Designing an antibody Fv against a Streptococcus putative nucleotidyltransferase

The target is a putative nucleotidyltransferase from Streptococcus, possibly a single domain of it: MLHHYLNTARTQMNKYLSGDKVKPKKYFYALRPILACRWIEKYHSIPPILFDDLVKELLPDEMKEHVSRLLDIKINSPEGMEIEPIKPIQDYILDNIQELDAYIQNVTEEKKEWETLNQFFLEELGHD

The starting Fv, with heavy and light chains each numbered sequentially, is: VH: QVQLQQSDAELVKPGASVKISCKASGYSFPGFYIHWVKQKPEQGLEWIGYIYSYNGVTKYNEKFKGKATLTADKSSSTAYMQLNSLTSEDSAVYFCKMTSPRYWGQGTTLTVSS VL: DIVMTQSQKFMSTSLGNRVSVTCKASQNIDDRIAWFQQKPGQSPKTLIYSAKWRASGVPDRFTGSGSGTDFTLTINNVQSEDLAEYFCQQYYSNILTFGGGTKLEIK

Computed backbone of the complex, before any changes:
Amino acid sequence: MLHHYLNTARTQMNKYLSGDKVKPKKYFYALRPILACRWIEKYHSIPPILFDDLVKELLPDEMKEHVSRLLDIKINSPEGMEIEPIKPIQDYILDNIQELDAYIQNVTEEKKEWETLNQFFLEELGHD
Amino acid sequence: QVQLQQSDAELVKPGASVKISCKASGYSFPGFYIHWVKQKPEQGLEWIGYIYSYNGVTKYNEKFKGKATLTADKSSSTAYMQLNSLTSEDSAVYFCKMTSPRYWGQGTTLTVSS
Amino acid sequence: DIVMTQSQKFMSTSLGNRVSVTCKASQNIDDRIAWFQQKPGQSPKTLIYSAKWRASGVPDRFTGSGSGTDFTLTINNVQSEDLAEYFCQQYYSNILTFGGGTKLEIK
């Protein structure tokens, strides 16, 4: 679940958000999976469906103004319109991708260690 | 905006211990990794280890096990590195940084001299 | 550990020229590389991360390229303030490793 969300955010960043012009809706396609990862990290539970619930709980106060302006742009813009990149939002996305990648590596390493220990214990039991 | 503010330079005697702090500000999600890095004059950068601020999980470069101890205070968003049994080889500038490559602390110069 | 190699320890150039600093990883690191500038007595300053993404406040004459194992930092129209040491760093692994650095000098 974490791995899927992080890969979704990374893909959106690489494909749609790294150029000179970006579509506003693509930011939400990256932000939502990032906030879902942060929810799972904090609560170890299924993230809420509503983006507003993720934002309220997890988005930093300094980012709320930027996301509010982005939402205004998206609502008031023609479908498919491109804008200049919003640097604070892109920086936030890339920062979280890196920190979450580190977190996911640790969770994956713990799982592999546990699976190795489980296999060892099963083999010891099976010898008798 | 995220900032990493380190404690002031230290001048200490051999055999002593020192504790360097790294306070993160402008950052409000559940946790982040703080890495510590050593730089001696005319030498490269050496990774010491990390601590995850939320739960205190650490990983150390084997070279620094027993030399460095990493701790964190989640409530103050501050990470600490204690260096023990100081020798002249520990004289260096020590940086904290996040996994995100955008953020470095300003560095803390440690001078171990008799 | 992932070894990061900067084969050129020193590079000389003239103001206004274009220079390229190279870095090679011992294994595939995708785009998880950063480039730093460091001047004497200062902390490293981030120039590029995610191989090609310019950090805030960094002039657009700095560009990054490459993926996998071979990476390049390019400085177009070199200015006097660009005279510094440049390091690469991988963050593909939670064990961070750094290139040995490349010092940029004026002829």

All structures and binding outcomes here are predictions drawn from computer models of the interface, and none is measured.

What does heavy Tyr33→Phe do in CDR-H1, where the tyrosine rests against target Ala102, Tyr103 and Asn106 and hydrogen-bonds to Asn106? It brings a predicted gain and becomes the template, the best design so far, on which the next replacement is made. Phenylalanine keeps the packing and a backbone hydrogen bond to target Glu99, giving up the bond to Asn106. The ring seems to be what this helical patch needs, and the hydroxyl may cost more to bury than it repays.

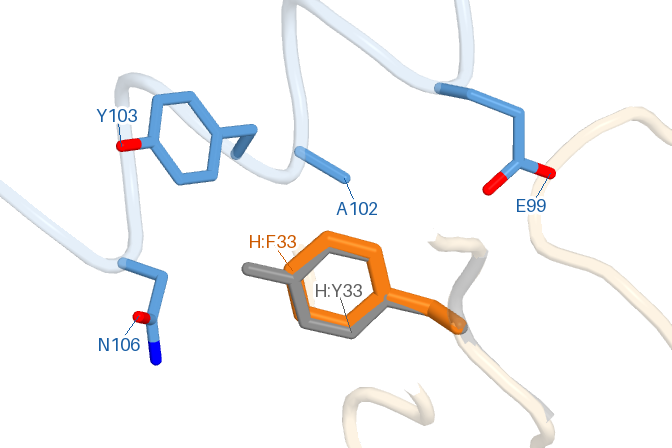
Heavy Tyr33→Phe beside target Glu99, Ala102, Tyr103 and Asn106, with the old side chain gray, the new one orange and target residues blue. These views use one predicted model apiece and draw its polar contacts as dashes; the text goes by what most predictions agree on, which may be fewer bonds.

In the light framework, Tyr49 hydrogen-bonds to target Asp91 and leans on Leu94. How does light Tyr49→Lys compare? The variant is less likely to bind, by the model, and is dropped. Lysine forms a salt bridge with Asp91 and still reaches Leu94, but a flexible, charged chain is probably a poorer cover for leucine than a ring.

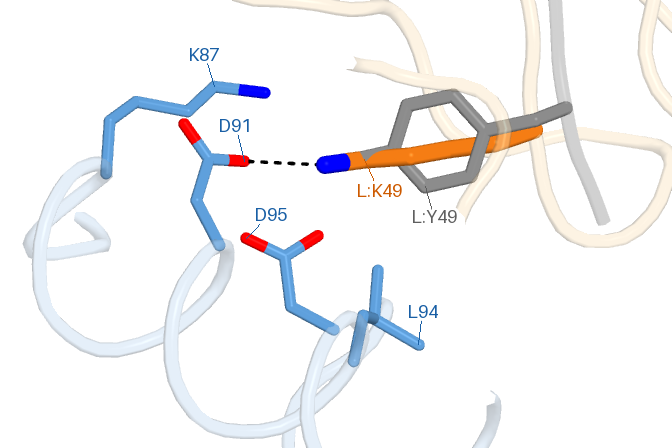
Light Tyr49→Lys with target Lys87, Asp91, Leu94 and Asp95.

Heavy Gly31, in CDR-H1, only grazes target Arg38 and Glu41. What follows from heavy Gly31→Glu? Predicted binding is about the same, so glycine stays. The residue hydrogen-bonds to Arg38 through its backbone, but the new carboxylate finds no salt bridge, which may be why it adds nothing.

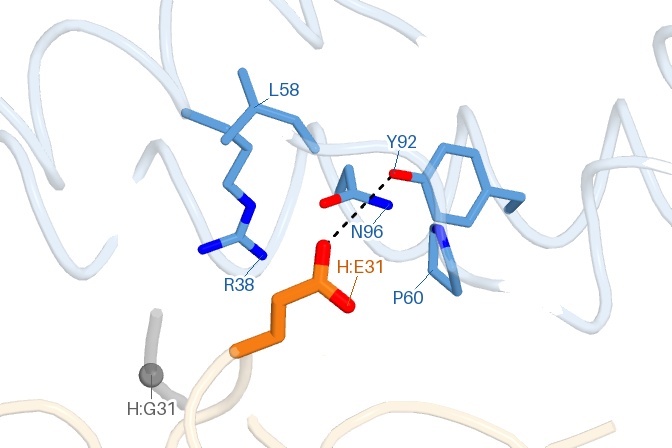
Heavy Gly31→Glu near target Arg38, Pro60, Tyr92 and Asn96.

What about heavy Tyr27→Thr, at a CDR-H1 position with no consistent hold on the target? The prediction hardly moves, and the template stands. Threonine finds no lasting partner either, so in this pose the smaller residue appears to have little to lose or gain.

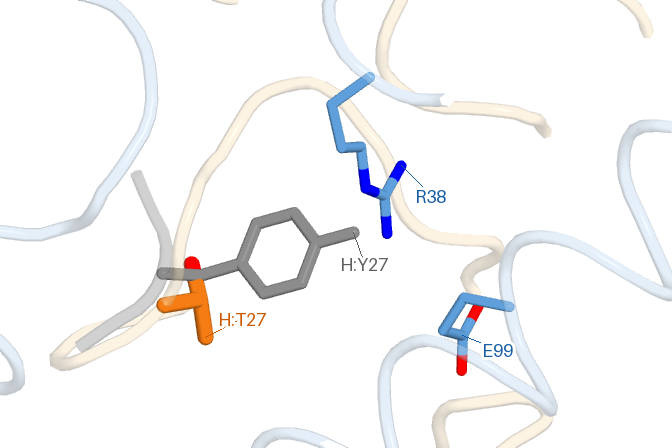
Heavy Tyr27→Thr with target Arg38 and Glu99.

Light Asp31, in CDR-L1, just brushes target Asn14. How does the design respond to light Asp31→Arg? The result is a large predicted loss, and the replacement is discarded. The model cannot place the variant with confidence, so there are no reliable contacts to read. Neighboring light Arg32 already lies close to target Arg10, and turning a nearby negative charge positive may add repulsion.

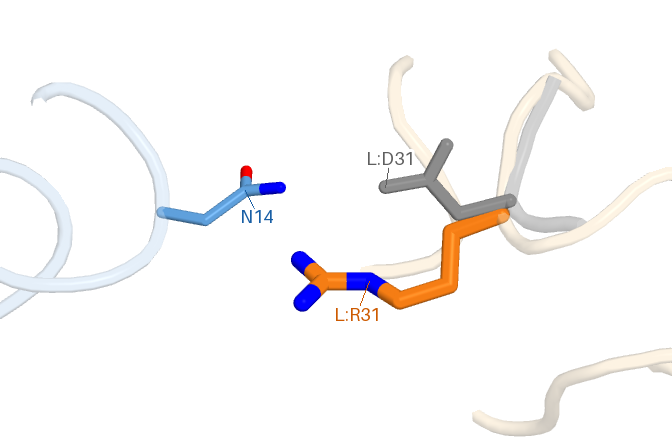
Light Asp31→Arg near target Asn14, with the variant overlaid on the earlier design's pose.

In CDR-H2, heavy Val57 sits at the edge of contact with target Asn106 and Glu110. Where does heavy Val57→Ser lead? It is expected to help, and it joins the template. Serine hydrogen-bonds to both residues, while heavy Tyr54 picks up a hydrogen bond to the backbone of target Lys42. A small hydroxyl probably suits this polar stretch of helix because it can pair with groups that valine's methyls cannot.

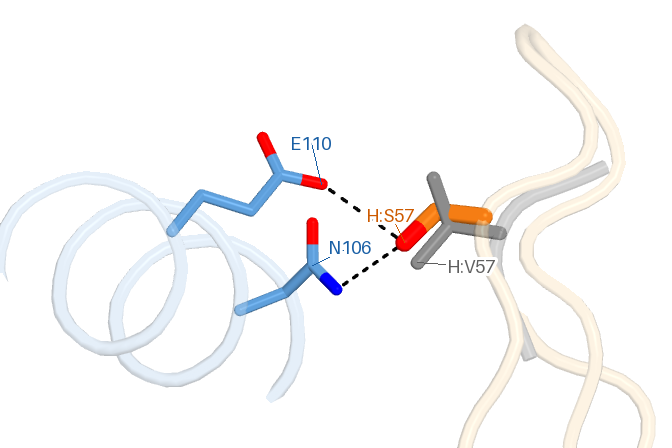
Heavy Val57→Ser with target Asn106 and Glu110.

Heavy Pro30, in CDR-H1, now lies against target Arg38, Glu41 and Lys42. What is the effect of heavy Pro30→Thr? The model sees little difference, and proline is retained. Threonine keeps none of those contacts steadily, which suggests that this packing contributes little.

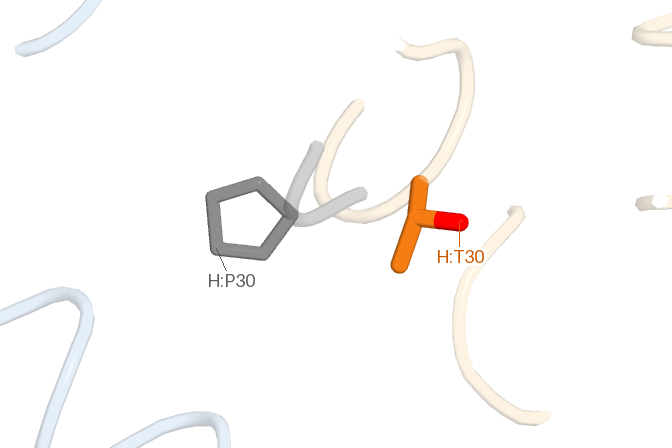
Heavy Pro30→Thr, with the old binder overlaid on the new pose and no target residue near enough to draw.

With heavy Ser57 in place, what does heavy Phe33→Tyr do to the ring that meets target Ala102, Tyr103 and Asn106? It is expected to hurt badly, so phenylalanine remains. The tyrosine no longer packs against Asn106, heavy Ser57 loses its hydrogen bond to that residue, and heavy Tyr54 loses its bond to the target Lys42 backbone. This agrees with the first round, and suggests that the hydroxyl disturbs the way CDR-H2 settles around Asn106.

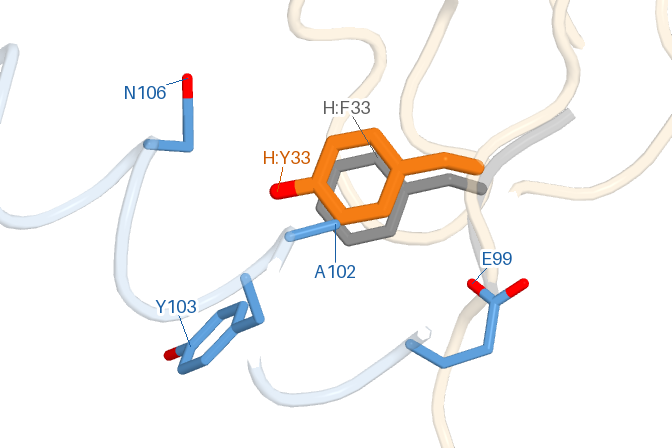
Heavy Phe33→Tyr beside target Glu99, Ala102, Tyr103 and Asn106.

Heavy Tyr27 still has no stable partner on the target. How does heavy Tyr27→Phe fare? Predicted binding holds level, and the template is unchanged. Phenylalanine makes no steady contact either, although heavy Phe29 comes to rest on target Asn96. As with threonine, side-chain identity seems to matter little while this position is disengaged.

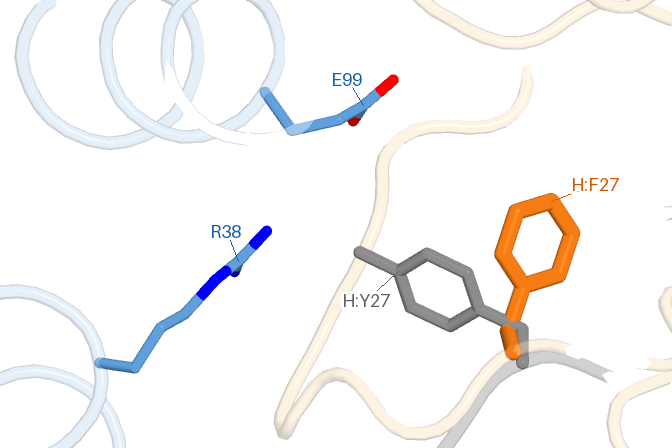
Heavy Tyr27→Phe with target Arg38 and Glu99.

In CDR-L3, light Tyr92 hydrogen-bonds through its backbone to target Gln105. What comes of light Tyr92→Phe? There is no clear predicted change, and tyrosine is kept. The bond survives, as one would expect of a contact that does not use the missing hydroxyl.

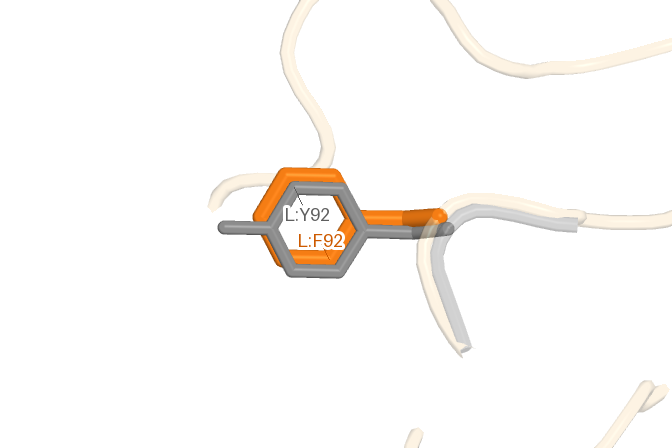
Light Tyr92→Phe, with no target residue close enough to be shown.

Heavy Tyr54, in CDR-H2, hydrogen-bonds to the backbone of target Lys42. What happens with heavy Tyr54→Arg? This variant is more likely to bind, by the model, and takes over as the template. Arginine lies along target Glu41 and forms a salt bridge with it, though it also approaches the like-charged target Arg38. The reach and charge that suit Glu41 plausibly outweigh that repulsion.

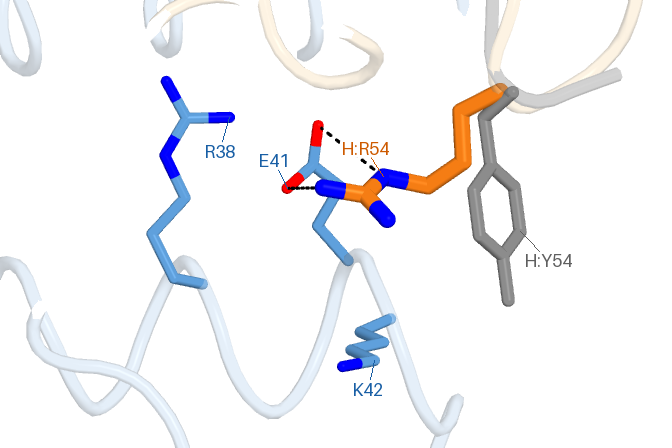
Heavy Tyr54→Arg with target Arg38, Glu41 and Lys42.

Back at the backbone contact with target Gln105, what does light Tyr92→Arg change? The prediction is essentially flat, so the replacement is not carried forward. The backbone bond again persists, suggesting that the side chain is secondary here. Elsewhere, light Ser56 gains a hydrogen bond to target Asp91, and heavy Arg54 trades its Glu41 salt bridge for a bond to the target Lys42 backbone. That bridge is evidently not fixed in every model.

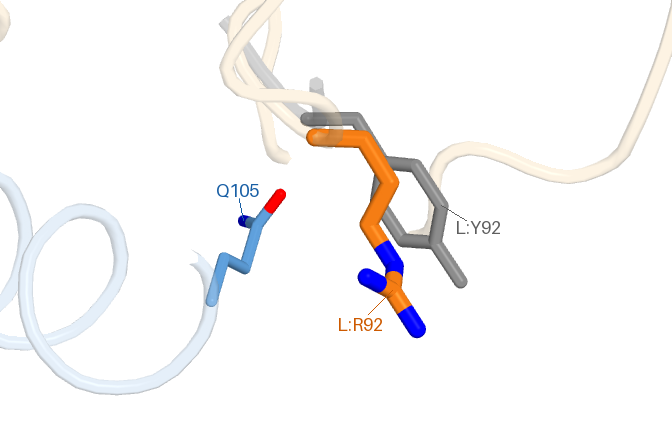
Light Tyr92→Arg near target Gln105.

Heavy Met98, at the base of CDR-H3, has only slight contact with target Glu99. What does heavy Met98→His bring? A predicted gain follows, and histidine enters the template. It hardly touches Glu99 either, so its own contacts do not explain the result. Heavy Tyr27 gains a hydrogen bond to the backbone of target Tyr92, hinting at an indirect effect on how the loops sit.

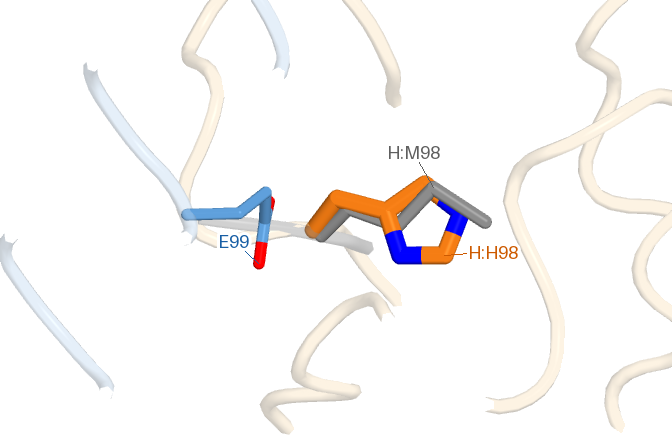
Heavy Met98→His near target Glu99.

By now heavy Gly31 makes its own backbone hydrogen bond to target Arg38. How does heavy Gly31→Ser turn out? The two are about equal in the model, and glycine stays. Serine preserves the bond, while heavy Tyr27 stops packing against target Asp95. Together with the glutamate round, this suggests that position 31 contributes mainly its backbone.

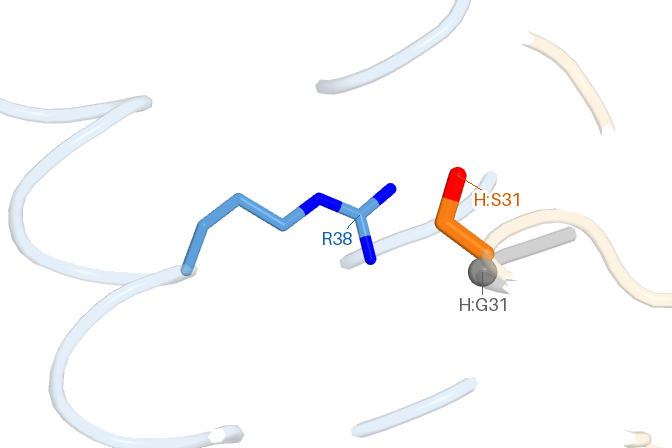
Heavy Gly31→Ser with target Arg38.

In CDR-H3, heavy Arg102 lies against target Asp91 and forms salt bridges with Asp91 and Asp95. What is the outcome of heavy Arg102→Asn? The predicted loss is large, and arginine is retained. Asparagine scarcely reaches Asp95, and the salt bridges vanish. Heavy Tyr27 also loses its contacts with target Pro60 and Glu62. A short, neutral amide probably cannot replace a long cation between aspartates one helical turn apart.

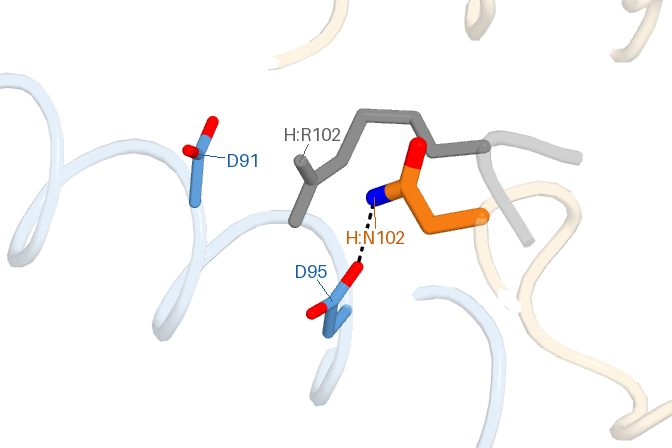
Heavy Arg102→Asn with target Asp91 and Asp95.

Heavy Tyr52, in CDR-H2, hydrogen-bonds to target Glu41 and nestles against target Tyr103. What results from heavy Tyr52→Trp? The variant is much less likely to bind, by the model, and is set aside. Tryptophan still meets Tyr103 but lacks the bond to Glu41, and heavy Tyr27 again leaves target Pro60 and Glu62. The missing hydroxyl and the bulkier ring may both unsettle the fit, and new packing by heavy Phe29 and Pro30 does not appear to compensate.

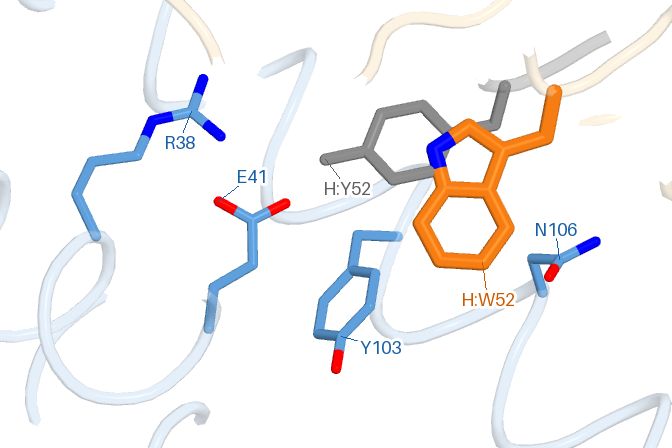
Heavy Tyr52→Trp with target Arg38, Glu41, Tyr103 and Asn106.

The best design overall carries heavy Tyr33→Phe/Tyr54→Arg/Val57→Ser/Met98→His and the original light chain. Its interface is modeled with confidence, and it shows a large predicted gain over the start.

Its sequence is: VH: QVQLQQSDAELVKPGASVKISCKASGYSFPGFFIHWVKQKPEQGLEWIGYIYSRNGSTKYNEKFKGKATLTADKSSSTAYMQLNSLTSEDSAVYFCKHTSPRYWGQGTTLTVSS VL: DIVMTQSQKFMSTSLGNRVSVTCKASQNIDDRIAWFQQKPGQSPKTLIYSAKWRASGVPDRFTGSGSGTDFTLTINNVQSEDLAEYFCQQYYSNILTFGGGTKLEIK

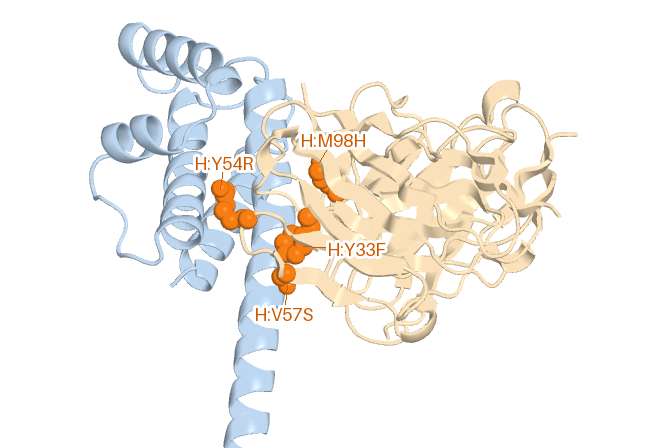
The final complex, with the target pale blue, the binder pale orange and side chains that differ from the start as orange spheres.

What, then, does this target want from a binder? The predictions favor a close fit along its helical surface from Asp91 to Glu110, with a second hold near Glu41. They favor a long positive side chain at heavy 102 for target Asp91 and Asp95, and arginine at heavy 54 beside target Glu41. Heavy 33 does better with phenylalanine against target Ala102, Tyr103 and Asn106, whereas heavy 52 suits tyrosine, whose hydroxyl reaches target Glu41. Heavy 57 suits a small hydrogen-bonding residue for target Asn106 and Glu110, and light 49 a ring over target Leu94. Histidine is favored at heavy 98, for unclear reasons.

Heavy 30, heavy 31 and light 92 tolerate the replacements tried. So does heavy 27, but only early templates test it, and its tyrosine ends up touching target Pro60, Glu62, Met63, Tyr92 and Asp95. The predictions argue against arginine at light 31, lysine at light 49, a hydroxyl on the heavy 33 ring, tryptophan at heavy 52 and a short neutral residue at heavy 102. An added salt bridge or hydrogen bond is no guarantee of a predicted gain, since the whole side chain has to suit its surroundings.